# Mutating a minibinder against a peptidase A2 domain-containing protein

The target was a peptidase A2 domain-containing protein from Candidatus Beckwithbacteria.

Target sequence: MLDHSRLEFTYTEIETKPFPASKRSIKTFRPLIPIVLINKNKLCQMAVLLDSGADFNLIHGDVANYLGLNLTAGSKRNISGISGQIKGYEHKLQIKIGNYLYKTQITFSNQLPNNAIAVLGNVGFFDKFTVKFTYPKLITINRYYG

Starting binder: MKKSDKKLLKKIFKEIAELPGFPGQPLSVDEVIEAYELMTKKEKKKFDKYLKKAKKAMKKGKPYKFMLAVQDMNQLALEVAMSRQ

The predicted pose of the binder on its target:
């Protein structure tokens, strides 16, 4: 069995409050990895959460604007959330994860909360990669070969 | 660099380090300050524009705009430092 390449990342330590009114925080670990988003000559490095519960890749629209994408020129997509539906726009662009460079679709939305964590989901990431989560230390990513 | 701008830049780098999951910057705040002193007048104007954007985004609670302005400052400083080694 051929294993052509493997990426390794570590979990990110986060201090969180167990609930909004709590005065104390606890340590948790999230599968946040660095990626590079590329549109023509524009680059953005950012952290994204690997979330197998997400249907697709989702990022705040401020990132699309920075990359020089015309946000609303993307394919319209409705995103269901706690506060109802919000509008998103799908764009195809190159992303880099470690040494893997590939083209994928990302949905951008200005209706997300300003602090919404960027997410890589099932369509456009998990359908292309096998991911092993070894909480709280190691995340292993391999290309999916079928 | 003005003393007030040095204080602001140090505050900005402290704030960006506290945002969970945002990637680290290639240059430290001290390295960015060093690179600024090597900048041309035009490069300093560009840097100062990014600094203003970062300050505005920090005040308005816009973390992606904040992060991107910090990346722009750091990238300009890195380009200057690399070209003048």

Every structure and outcome here came from computer prediction, and none was measured in an assay.

## 1. Y64F

Y64F was predicted to impair binding severely. Y64, on binder helix 4, had rested against target M46, H60 and V63 and hydrogen-bonded to the backbone of A116 and A118. The mutant could not be placed reliably on the target. Phenylalanine lacks only the hydroxyl, so those bonds probably helped anchor the starting design.

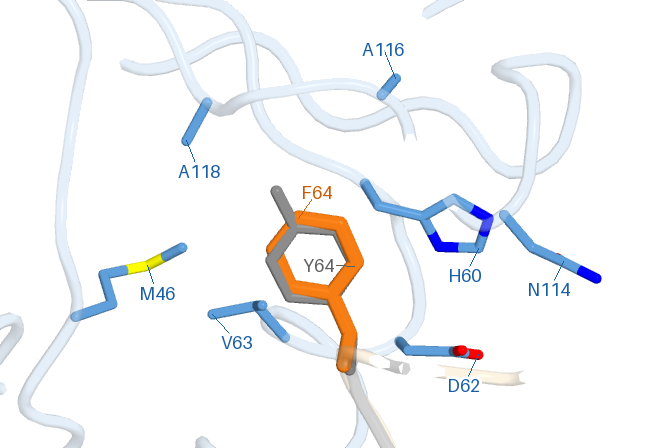
Y64F near target H60, A116 and A118, with the old side chain gray, the new one orange and target residues blue. These views use one predicted model apiece and draw its polar contacts as dashes; only those that persist from model to model count as bonds in the text.

## 2. K65G/L68F/D72E

In the model, the binder bearing K65G/L68F/D72E stuck less well than the parent sequence. On helix 4, G65 gave up the lysine's contact with target D62, although binder K62 formed a salt bridge there. F68 added target V63 to its contacts with C44 and Y66, and E72 kept the hydrogen bond to Y66. Glycine may have loosened the helix, but no mutation was tested alone.

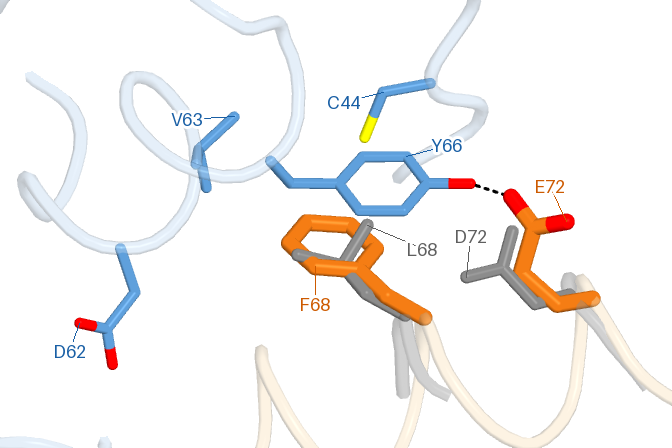
L68F and D72E beside target C44, V63 and Y66.

## 3. Y64I/K65Y/Q71H

With Y64I/K65Y/Q71H included, the binder was expected to fall far short of the parent sequence. No trustworthy complex emerged. The mutations replaced Y64's hydroxyl and ring, the lysine touching target D62, and the glutamine bonded to the backbone of target Q45, so the cause could not be narrowed down.

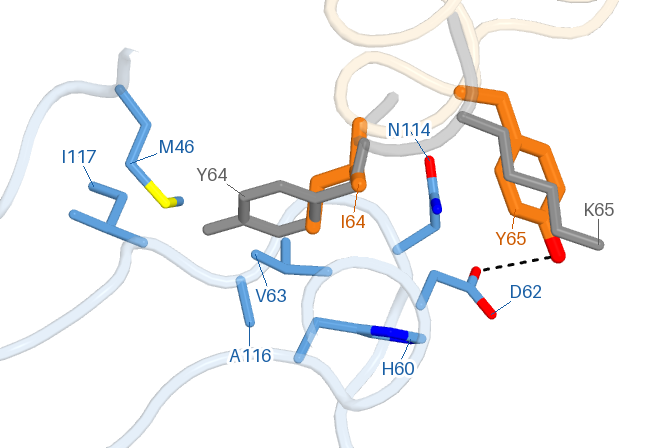
Y64I and K65Y near target H60, D62 and A116.

## 4. Q25L/L38S/A57G

Q25L/L38S/A57G came out as a probable improvement and became the parent sequence. These positions, in a loop, helix 2 and helix 3 respectively, made no lasting target contact before or after. Elsewhere, binder K65 and D72 gained salt bridges to target D62 and K42, and binder L68 traded target C44 for D62. The effect was presumably indirect, perhaps through how helix 4 was seated.

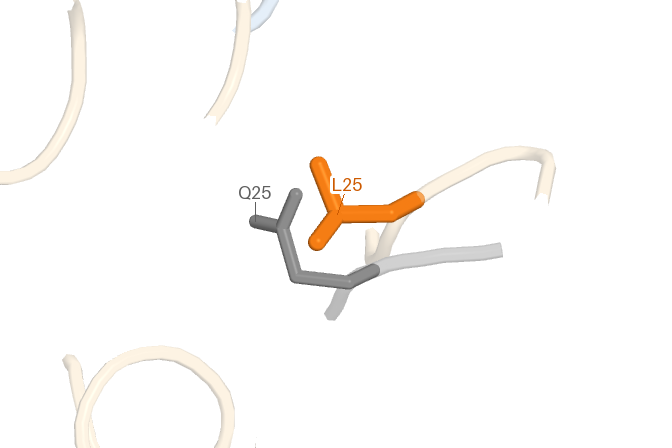
Q25L, with no target residue close enough to draw.

## 5. D72N

The binder bearing D72N was predicted to stick about as well as the parent sequence, which was kept. The neutral amide lost the salt bridge to target K42 and the hydrogen bond to Y66, but still lay against Y66, while binder L68 picked up target V63. The charge at this position therefore seemed dispensable.

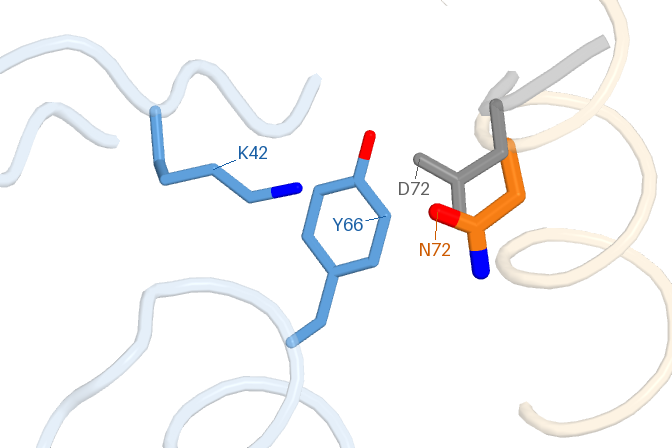
D72N beside target K42 and Y66.

## 6. G21Y/Y64A/Q71N

Carrying G21Y/Y64A/Q71N, the binder was modelled as much weaker than the parent sequence. In the loop, Y21 reached target L32 and A116 to A118, with hydrogen bonds to the backbone of A47 and N115. A64 touched only target H60 and D62, losing the tyrosine's hydrogen bonds, and the shorter N71 kept its bond to target Q45 without packing against it. The new tyrosine apparently could not offset the losses, or was itself disruptive.

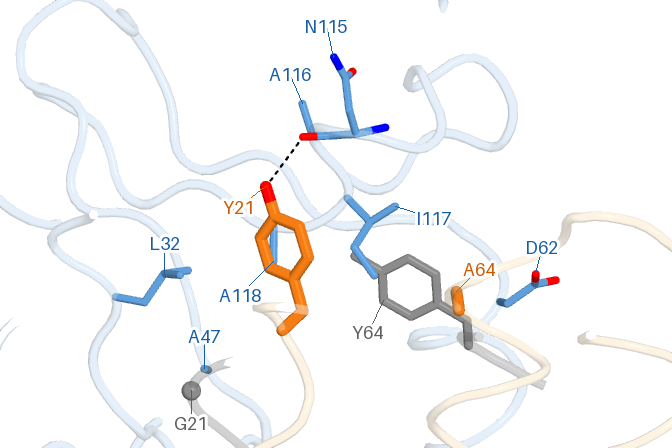
G21Y and Y64A near target L32, A47, D62 and A116.

## 7. P20L/M67L/Q71S

P20L/M67L/Q71S was a large predicted impairment, with no dependable binding position. Binder P20 had touched target I14, M67 had touched M46, and Q71 had engaged Q45. A looser loop, a branched side chain at 67 or serine's short reach could each have contributed.

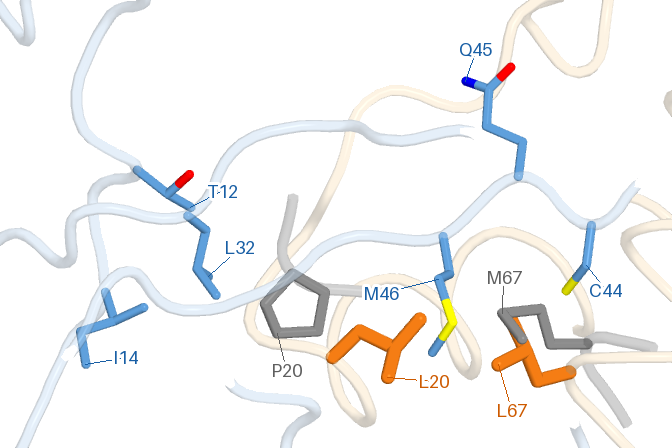
P20L and M67L near target I14 and M46.

## 8. K65L/M67G/D72E

The binder bearing K65L/M67G/D72E was computed to stick far worse than the parent sequence, and its placement was uncertain. Leucine could not form a salt bridge with target D62, glycine left no side chain to cover target M46, and glutamate lengthened the acid facing target K42. Losing both packing and helix stability at 67 was one plausible cause.

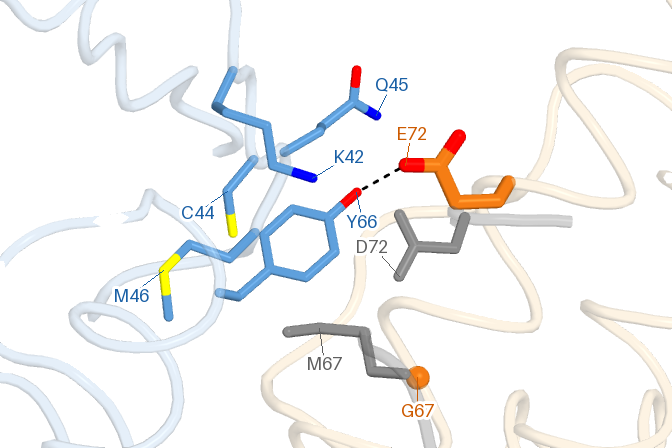
D72E and M67G near target K42, M46 and Y66.

## 9. Y64R/L68K/Q71F

With Y64R/L68K/Q71F, the binder was expected to underperform the parent sequence badly. The model found no convincing complex. Positive charges replaced side chains that had lain against target V63 and Y66, while phenylalanine could not reproduce Q71's hydrogen bond to target Q45. Burying charge on this partly nonpolar surface may have been costly.

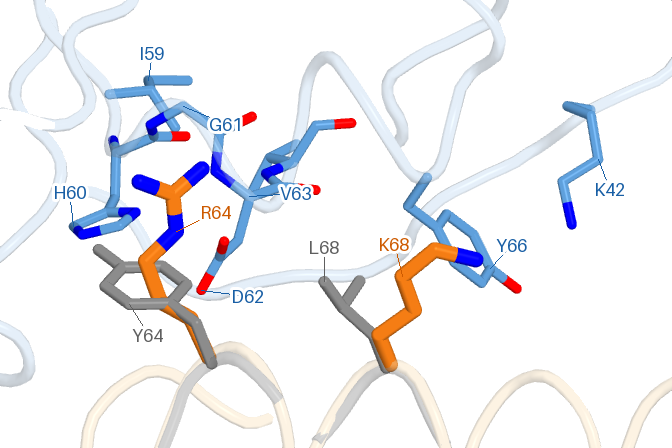
Y64R and L68K laid onto the parent's pose, near target H60, D62, V63 and Y66.

## 10. M73L

M73L was a probable improvement and was carried forward. Neither side chain at this helix 4 position held a target contact. Binder G61 gained a backbone hydrogen bond to target N114, and L68 shifted from target D62 to C44, while the salt bridges from binder K65 and D72 disappeared. These exchanges did not clearly explain the gain, though leucine may have steadied the binder's own fold.

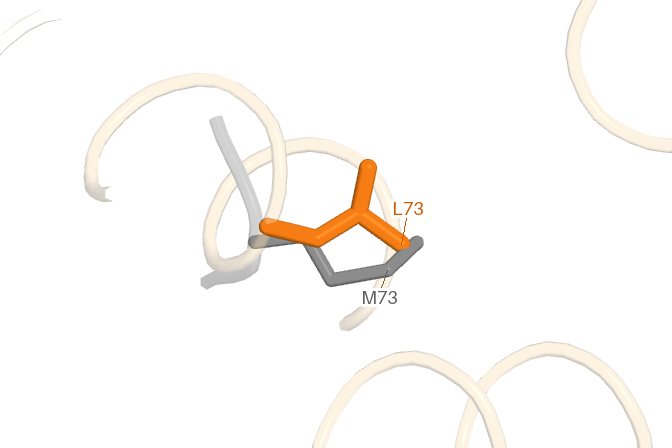
M73L, with no target residue near enough to show.

## 11. G24P

The binder bearing G24P was predicted to stick better than the parent sequence, and replaced it. G24 had only grazed target Q45. Now the backbones of both P23 and P24 hydrogen-bonded to Q45, and binder F22 settled against target Q45 and M46. Proline restricts backbone motion, so it probably held the loop in a suitable shape. This came despite binder G61, Y64 and L68 losing contact with target N114, M46 and C44, respectively.

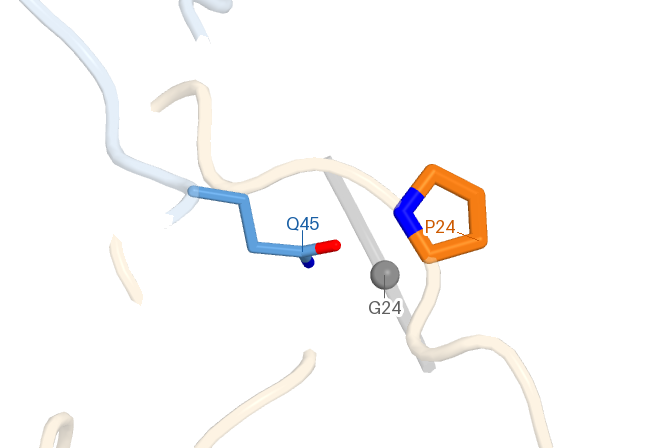
G24P beside target Q45.

## 12. F22Y

With F22Y in the loop, the binder was expected to trail the parent sequence by a wide margin. The ring moved from target Q45 and M46 to M46 and A47, and binder P23 and P24 both lost their hydrogen bonds to Q45. The added hydroxyl seemed to fit poorly, displacing the loop.

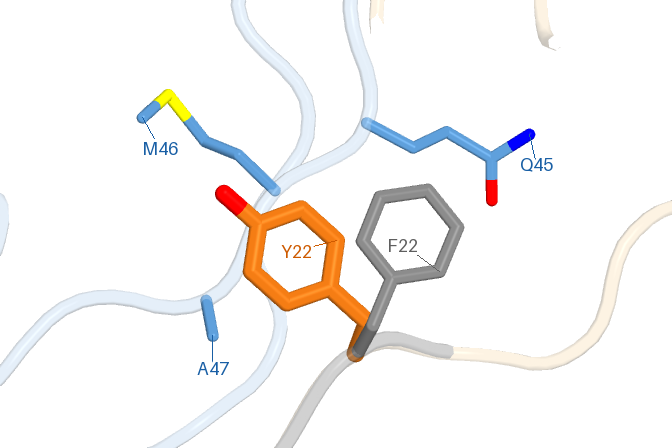
F22Y beside target Q45, M46 and A47.

## 13. L68M

L68M was a large computed impairment. Methionine kept leucine's contacts with target D62 and Y66 and added C44 and V63. However, binder F22 came off target Q45 and M46, and P23 lost its hydrogen bond to Q45. The longer side chain may have shifted the binder, gaining local packing at the loop's expense.

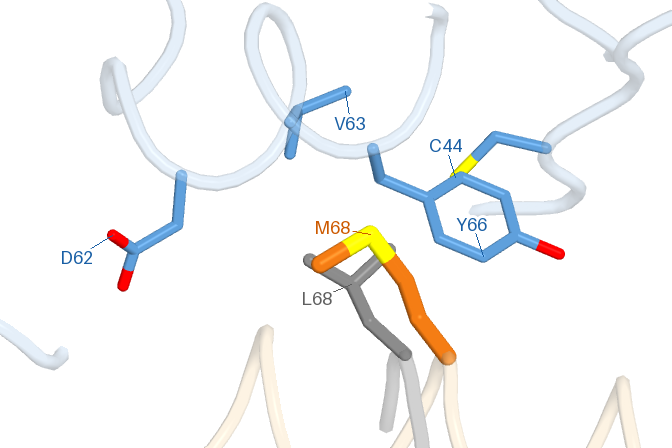
L68M among target C44, D62, V63 and Y66.

## 14. Y64V

The binder bearing Y64V was predicted to stick roughly as well as the parent sequence, and the mutation was not kept. Valine lost target V63 and the bonds to A116 and A118 but still touched H60 and N114. The backbone at binder positions 64 and 65 now hydrogen-bonded to N114, and L68 covered V63. Those contacts, along with the loop's hold on target Q45, may explain why tyrosine was replaceable here although Y64F had been so costly in the starting design.

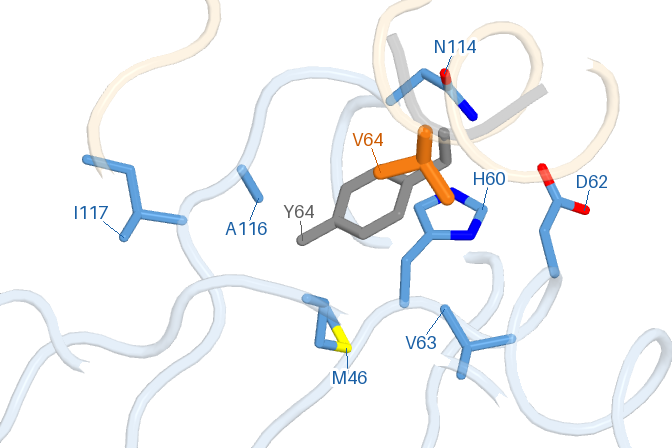
Y64V near target H60, V63, N114 and A116.

## 15. P23S

With P23S included, the binder was modelled as far weaker than the parent sequence. Proline had nestled against target P34, Q45 and M46, whereas serine offered only a hydrogen bond to Q45. Binder P24 also lost its bond to Q45, and K65 its salt bridge to target D62. The proline ring probably supplied both nonpolar surface and stiffness.

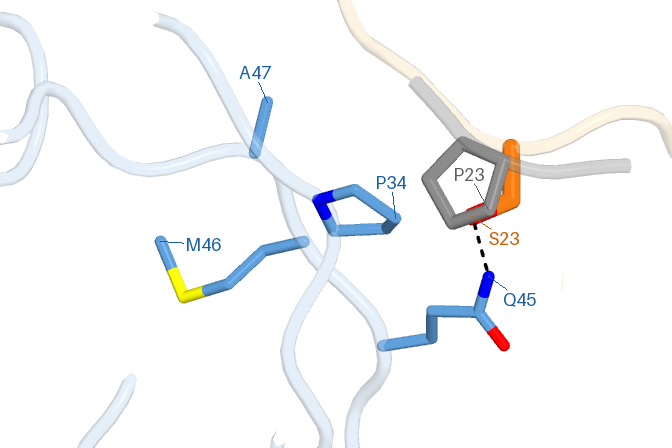
P23S beside target P34, Q45 and M46.

## 16. L25M/M58L/D72E

L25M/M58L/D72E was predicted to impair binding heavily. E72 kept the salt bridge to target K42 and added a hydrogen bond to Y66. Position 25 lost its faint contact with target Q45, and position 58, in helix 3, stayed off the interface. Binder P23 and P24 again lost their bonds to Q45, and P23 left target M46. That loop disruption was the likely cost, though it could not be traced to one mutation.

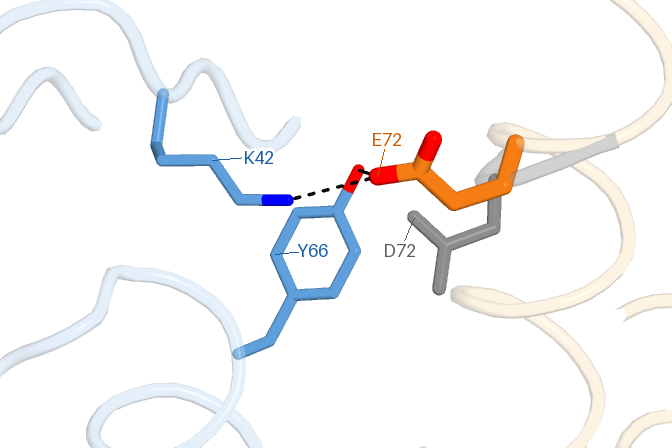
D72E beside target K42 and Y66.

## 17. F22I

The binder bearing F22I was computed to stick much worse than the parent sequence. Isoleucine left target Q45 and M46 and only brushed A47, while the hydrogen bonds from binder P23 and P24 to Q45 vanished. Taken with F22Y, this suggested that the site needed phenylalanine's flat, nonpolar ring, and that hydrophobicity alone was not enough.

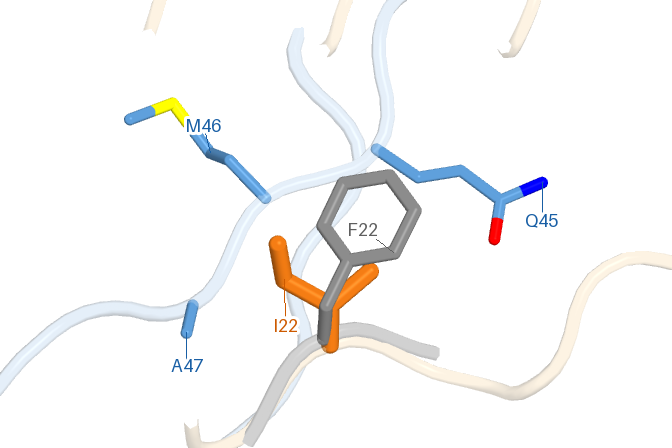
F22I near target Q45, M46 and A47.

## What the predictions favored

The best design was mutant 11, carrying G24P/Q25L/L38S/A57G/M73L. It had a confidently modelled interface and was predicted to bind far better than the starting design.

Final sequence: MKKSDKKLLKKIFKEIAELPGFPPLPLSVDEVIEAYESMTKKEKKKFDKYLKKAKKGMKKGKPYKFMLAVQDLNQLALEVAMSRQ

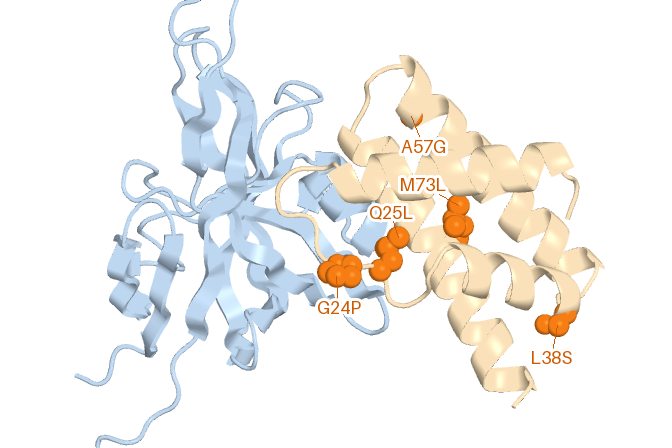
The final complex, with the target pale blue, the binder pale orange and side chains that differ from the start as orange spheres.

The predictions favored a stiff binder loop against target P34, Q45 and M46, with phenylalanine at 22 and prolines at 23 and 24 presenting their backbone to Q45. On helix 4, they favored leucine at 68 against target D62 and Y66, and either tyrosine or, in the final background, valine at 64 near target H60 and N114.

Binder P20 on target I14, P63 on N114 and N115, M67 on M46 and Q71 on Q45 completed the interface, although none was tested alone. The salt bridges from binder K65 and D72 were present in the final model but seemed secondary, since one improvement had come without them.

The predictions argued against tyrosine or isoleucine at 22, serine at 23, methionine at 68 and, at least in the starting design, phenylalanine at 64. Above all, they disfavored changes that loosened the loop's hold on target Q45, even when helix 4 gained contacts in return.